A single tryptophan, set in a loop, stands out among the residues of this site on bacterial ferredoxin:thioredoxin reductase. The rest of the site mixes charged and nonpolar side chains from helices and loops.

Target sequence: MNQVEKIFCPVCQVSFILREEKEAGKKITCPVCGAVLVLEKDNSSWLARRPDDLTPEEEIRARIENFARLRNYKFNELKEPLVEGLLKKYERYGDFYCPCKIDNIPENVCPCLETRQGSVERNGRCHCGLFWK

Starting minibinder, 84 residues: NNYRERRIYRELRRKAYRIFAELARKGINISFFELYQILSEAYAKKAGIKKKDIYVLIIEAFEDALIELKEKDPEAYKKVMKYQ

Structure prediction before any mutation:
């Protein structure tokens, strides 16, 4: 009997099906936003949390690289300054808000909702120029 | 953190505010990304500083200028953000 169970991603707030074997403490990748997550068993449920053993830079770099891989997007020379902008938003406001958007709201946590909804496909790039077709 | 970067940031912030006021007045539809590219190219050439280093300062300057515009002229702010 295949065990199909949805996991809630605390970064993009979307639930996804995890097709690999579940183990407490295992790192997984959210297939929607690329976030690195850690599995935990809570009674009979599986939860995912953000990792506590990565620096902010390690966390955001892994996320954007995973997301680009999942979507077959590219980076260019703007990647490094935009990572610096993401880290500054994290330092100032407590999360990786898009450095090119003034509203620090959940929808603008990188990769932002607009980008997850296909802005790269429509426009050739995301708003800030981080992800390219 | 050095004095040179602070001077460049202040100049960029003032220029950003003037640009936003003009965009609002004229109703010009240009994205922040396009403005970032134009300014980063111009300042990298003029200042002899790497494009990536100027780009970071431009992003910061634009954010702070937009916060100021929202406070001082919310109607101009709405017009600027309409095209973003």
């Amino acid at each position: 009997m295949n065990q199909v169970e949805k996991i809630f991603c605390p970064v993009c707030q979307v639930s996804f099906i995890l097709r690999e074997e579940k183990e407490a403490g295992k790192k997984i990748t959210c297939p929607v936003c690329g976030a690195v997550l850690v599995l935990e068993k809570d009674n009979s449920s599986w939860l995912a949390r953000r990792p506590d053993d990565l620096t902010p830079e390690e966390e955001i770099r892994a996320r954007i690289e995973n997301f680009a891989r999942l979507r077959n997007y590219k980076f260019n020379e703007l990647k490094e300054p935009l990572v610096e902008g993401l880290l500054k938003k994290y330092e100032r406001y407590g999360d990786f808000y898009c450095p090119c958007k003034i509203d620090n709201i959940p929808e603008n946590v990188c990769p932002c909702l607009e980008t997850r909804q296909g802005s790269v496909e429509r426009n050739g790039r995301c708003h800030c120029g981080l992800f390219w077709k | 953190n050095n004095y040179r970067e602070r001077r460049i940031y202040r100049e960029l912030r003032r220029k950003a505010y003037r640009i936003f006021a003009e965009l609002a007045r004229k109703g010009i539809n240009i994205s922040f990304f396009e403005l970032y590219q134009i300014l980063s190219e111009a300042y990298a050439k003029k200042a002899g500083i790497k494009k990536k280093d100027i780009y970071v300062l431009i992003i910061e300057a634009f954010e702070d200028a937009l916060i100021e515009l929202k406070e001082k002229d919310p109607e101009a702010y709405k017009k600027v953000m309409k095209y973003q």

Every structure and outcome here is predicted by a model, and none comes from an experiment. Edits always refer to the binder, and each variant is made from and compared with the incumbent, the best design so far.

## Variant 1

What does F33R+I67E do to the starting design? The variant scores below it and is dropped. Charges replace nonpolar side chains on binder helices 2 and 3, but neither design docks reliably, so contacts cannot explain the result.

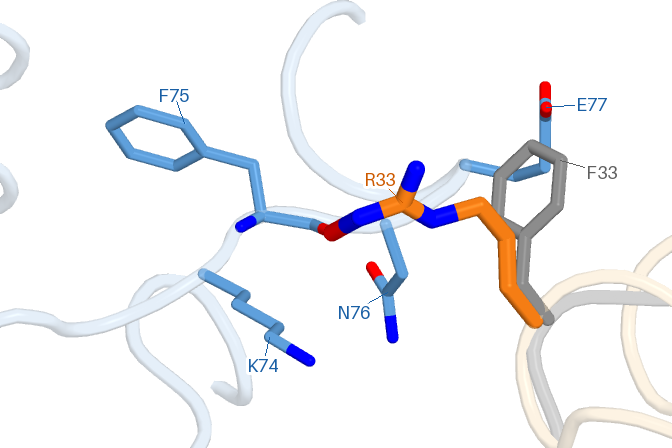
F33R near target K74, F75, N76 and E77, with the old binder laid onto the new pose (old side chain gray, new orange, target residues blue). Throughout, dashed lines are the polar contacts of just the one model drawn; only those that persist from model to model count as bonds in the text.

## Variant 2

How does I67L+Q84T fare? It also scores below the start. The edits reshape a nonpolar side chain on helix 3 and shorten the binder's polar last residue, with no dependable pose to show why that matters.

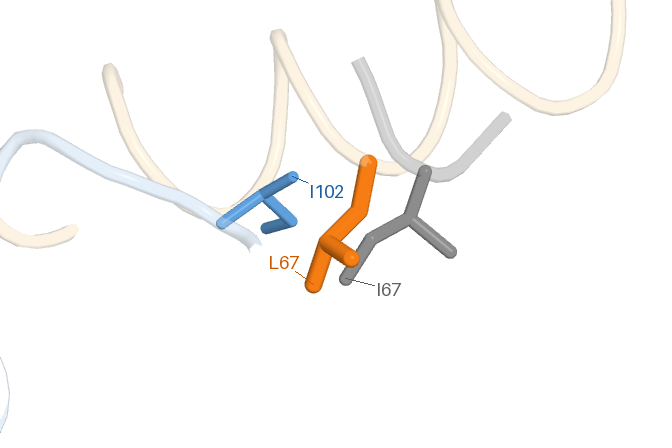
I67L beside target I102.

## Variant 3

What comes of Y36F+L66D? The pair is expected to reduce affinity, so the start remains the incumbent. Binder helix 2 loses a hydroxyl and helix 3 trades a leucine for an acid, but the placement is still too uncertain to interpret.

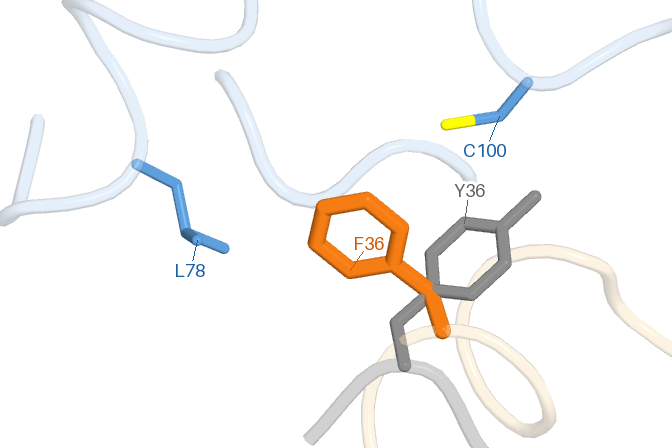
Y36F with target L78 and C100.

## Variant 4

Where does I59L+E63W land? It scores far above the start and becomes the incumbent. The binder now has a defined pose, with helix 3 against the target. Binder L59 rests on target P99, while W63 lies against target K88, K89, R92 and P99 and hydrogen-bonds to the proline's backbone. Leucine's shape may suit the proline, and an indole can cover the carbon stems of basic side chains, but neither edit is tested alone.

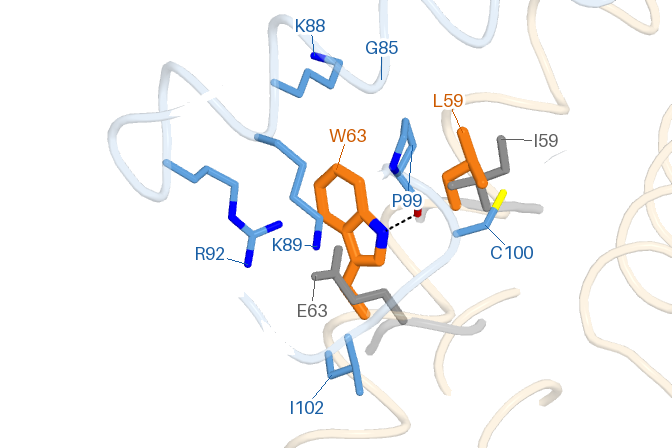
I59L+E63W among target K88, K89, R92 and P99.

## Variant 5

What follows from Y36R+W63E? The modelled interface improves, and both edits carry forward. Binder R36 touches target C100, as the tyrosine did. The restored E63 exchanges tryptophan's contacts for salt bridges to target K89 and R92, plus a hydrogen bond and packing with target Y93. Binder L59 also reaches target L82, while binder L66 and M81 loosen from target I102.

An acid plausibly suits this basic patch better than a ring, though R36 may contribute. The pose evidently survives without W63.

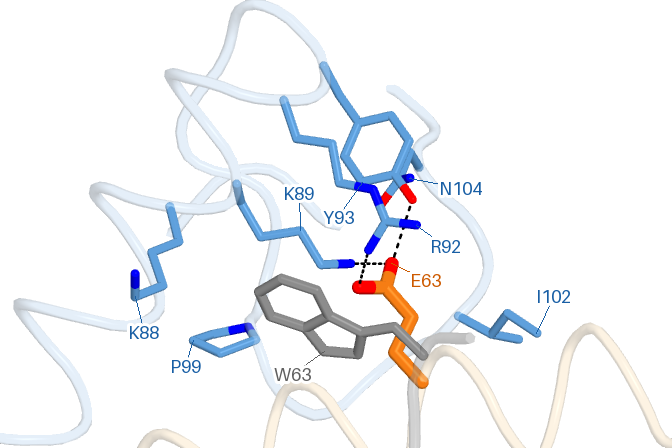
W63E facing target K88, K89, R92 and Y93.

## Variant 6

How does F33M+E60S compare? It scores below the incumbent and is set aside. Binder F33 nestles among target L78, R125, C128, G129 and W132, whereas methionine misses C128 and G129. Binder S60 gives up glutamate's salt bridge to target K88, and binder E63 loses its bridge to target R92. Thinner packing and weaker charge pairing could both matter.

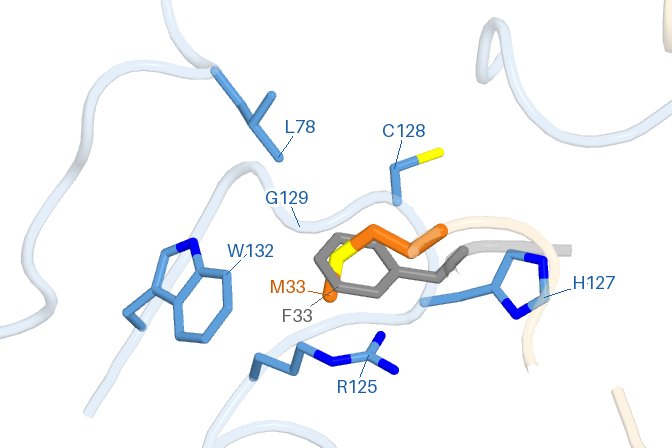
F33M amid target L78, R125, C128, G129 and W132.

## Variant 7

What is the effect of K52R+E63K? It is expected to reduce affinity sharply, and the incumbent stays. Before the edits, binder K52 leans on target P81 and binder E63 pairs with target K89 and R92. Afterward, no reliable pose remains. Repulsion between the new K63 and that basic patch is a likely cause.

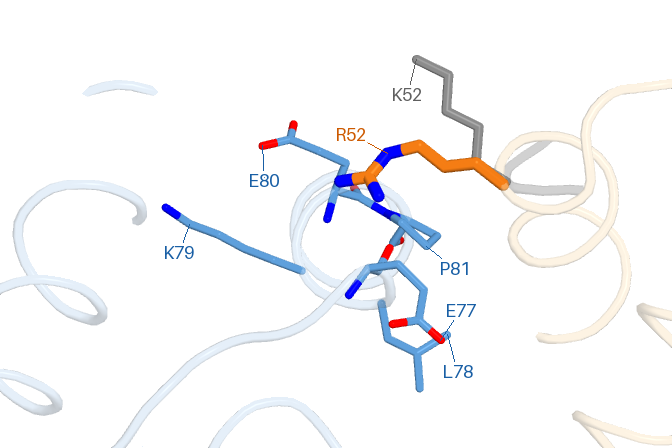
K52R near target E80 and P81, with the variant laid onto the earlier design's pose.

## Variant 8

And K52R+Q84K? This pair scores below the incumbent and is dropped. Binder R52 keeps the contact with target P81, adds target E80 and forms a salt bridge with target E84. Binder K84 loses glutamine's faint touch on target H127. These contacts do not readily explain the decline, but R52 is compatible with a pose, which points toward E63K in the previous collapse.

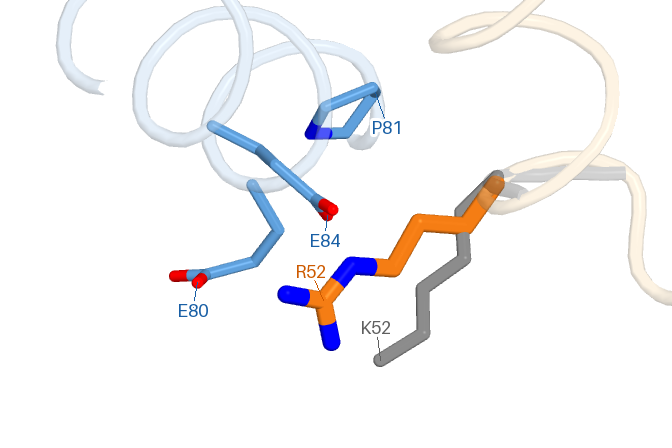
K52R with target E80, P81 and E84.

## Variant 9

What happens with L66K+Y77L? The modelled interface deteriorates greatly, and neither edit stays. Where binder L66 only grazes target I102, lysine lies against it and hydrogen-bonds to the backbone of target C100. However, binder L77 largely loses tyrosine's contact with I102, and binder V56 and E63 stop packing against target K88 and Y93, respectively. The missing ring or a charge beside the isoleucine may be responsible.

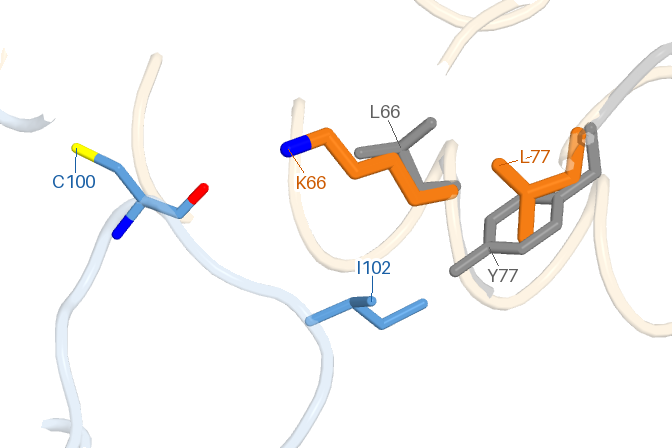
L66K+Y77L around target C100 and I102.

## Variant 10

How does F33E+R36K+L59M turn out? It scores far below the incumbent and is discarded. The binder no longer docks convincingly. All the edited positions had touched the target, so the cause is uncertain, although an acid seems poorly suited to the largely nonpolar niche of binder F33.

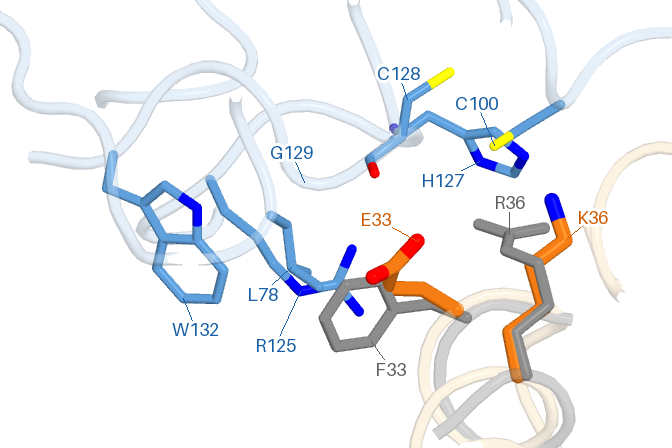
F33E+R36K with target L78, C100, R125 and W132.

## Variant 11

What does I49M+L66A+M81W bring? It is expected to enhance affinity and becomes the incumbent. Binder A66 and W81 both settle against target I102, which their predecessors only brush. Binder E63 reaches it too, while binder I67 leaves it and V56 leaves target K88. Binder position 49 makes no lasting contact before or after.

A small side chain on helix 3 and a broad ring on helix 4 may cradle the isoleucine better, but no single edit can be credited.

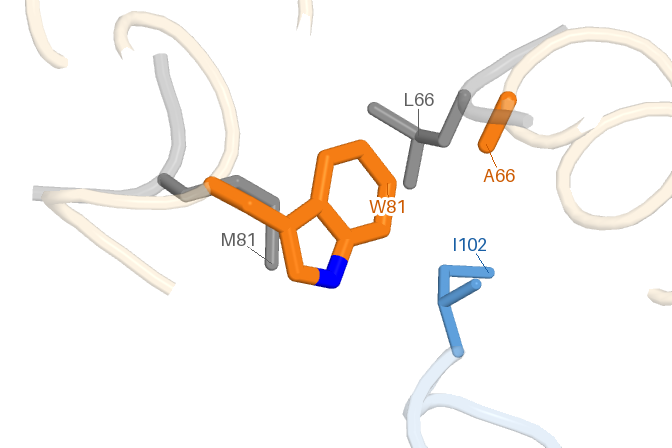
L66A+M81W around target I102.

## Variant 12

Where does S31W+Q37F stand? It scores far below the incumbent and is not kept. Binder W31 only skims target R125, as serine does, while F37 sits more firmly on target L78 than glutamine. The backbone of binder Q84 also gains a hydrogen bond to target H127. The contacts leave this large drop unexplained.

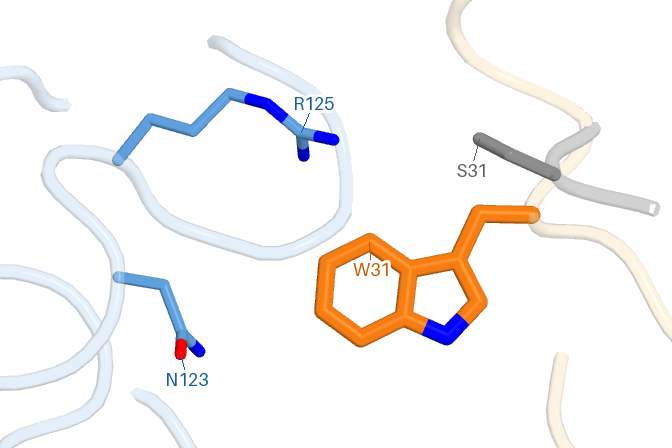
S31W near target N123 and R125.

## Variant 13

What results from F33P+F62L+W81M? It is expected to reduce affinity greatly, so the incumbent holds. No trustworthy pose remains. Proline removes the binder ring that meets target L78 and W132 and may distort helix 2, while W81M removes the ring on target I102. Binder F62 has no steady target contact, so any effect there may act through the fold.

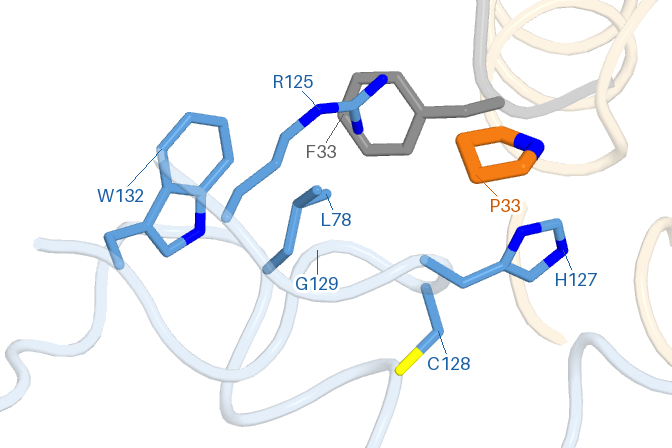
F33P among target L78, R125, C128 and W132.

## Variant 14

How does the design respond to L59Y+A66L? The variant scores far below the incumbent and is dropped. Binder L59 had fitted against target L82 and P99, and A66 against target I102, but now the placement is uncertain. Earlier incumbents dock with L66, so suspicion falls on the bulky tyrosine, though leucine might also crowd binder W81.

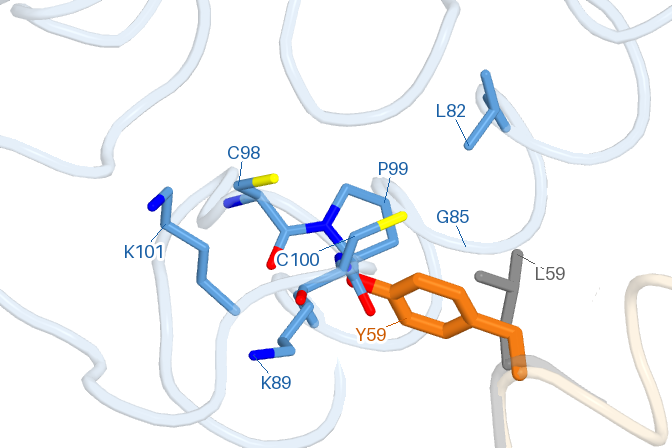
L59Y near target L82, G85 and P99, with the variant laid onto the earlier design's pose.

## Variant 15

What about F33V+D64Q? The modelled interface deteriorates markedly, and the incumbent stays. Binder V33 keeps target R125, C128 and G129 but loses L78 and W132, probably for lack of reach. Binder Q64 gives up aspartate's salt bridge to target R92, and binder E63 loses its links to target R92 and Y93. New polar contacts, including a bridge from binder E60 to R92, apparently do not compensate.

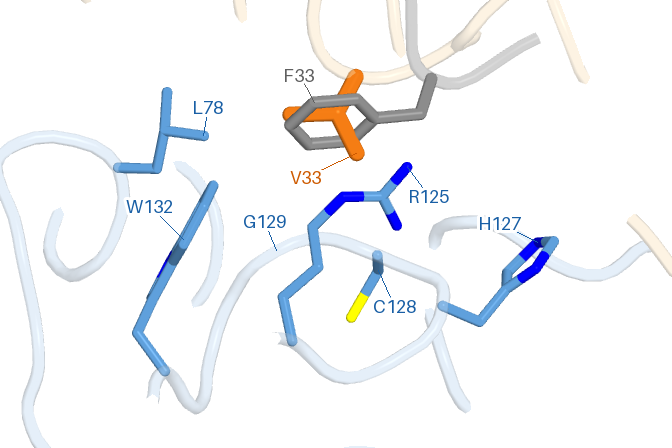
F33V with target L78, R125, C128, G129 and W132.

## Variant 16

How does L59F+Y77L perform? It scores far below the incumbent and is set aside. Binder F59 adds target P81 and G85 to leucine's contacts, while L77 loses tyrosine's light touch on target I102 and D103. Binder F33, K52 and E63 lose target C128, P81 and I102, respectively. The larger ring may shift the binder, but Y77L also appears in variant 9 and is another suspect.

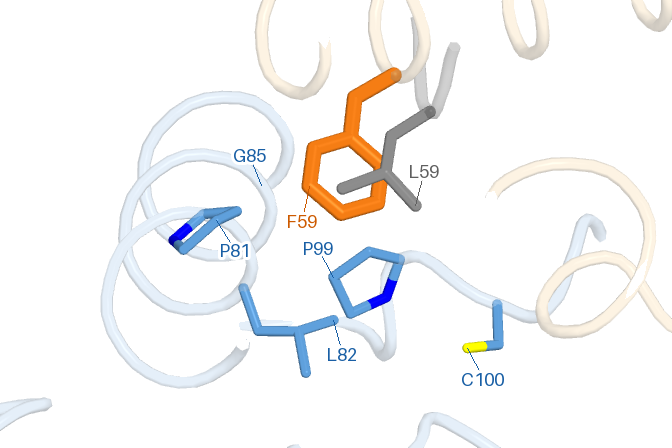
L59F against target P81, L82, G85 and P99.

## Variant 17

What does Q37S+W81F do? It is expected to reduce affinity steeply and is not adopted. Binder Q37 had grazed target L78 and W81 had rested on target I102. With both side chains smaller, the pose becomes unreliable. Phenylalanine may cover the isoleucine less well, but the two edits cannot be separated.

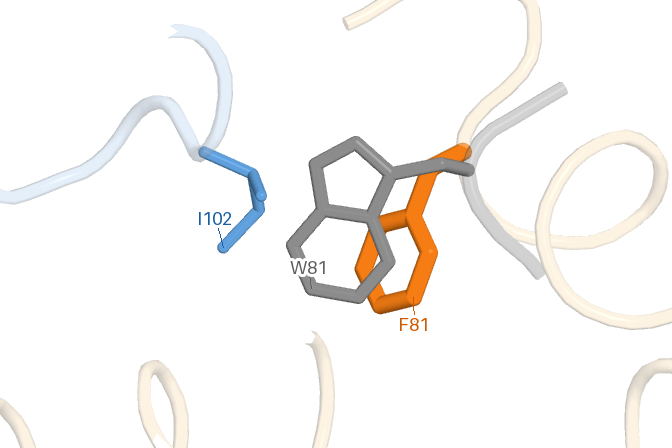
W81F beside target I102.

## What the target wants

The best design is variant 11, which carries Y36R+I49M+I59L+L66A+M81W relative to the start. It scores far above the start and has a confidently predicted interface.

Final sequence: NNYRERRIYRELRRKAYRIFAELARKGINISFFELRQILSEAYAKKAGMKKKDIYVLILEAFEDAAIELKEKDPEAYKKVWKYQ

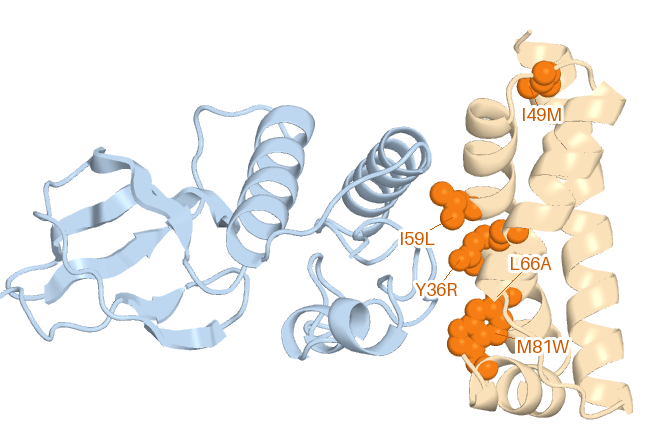
The whole final complex, with the target pale blue, the binder pale orange and side chains that differ from the start as orange spheres.

On binder helix 2, the predictions favor phenylalanine at 33, spanning target L78, R125, C128, G129 and W132, with R36 against target C100. On helix 3, they favor a medium-sized leucine at 59 against target L82 and P99, while binder K52, Y55 and V56 gather around target P81. Acids at binder 63 and 64 complement the target's basic patch, with E63 engaging K89, R92 and Y93, and D64 pairing with R92. Around target I102, the favored combination is a small A66 and a broad W81.

The predictions disfavor variants that replace binder F33 or Y77, put an aromatic ring at 59, shrink W81, place a positive charge at 63, or remove the acid at 60 or 64. Each of these edits comes with others, so the individual lessons are inferences. Extra contacts alone are a poor guide, since several variants gain them and still score below the incumbent.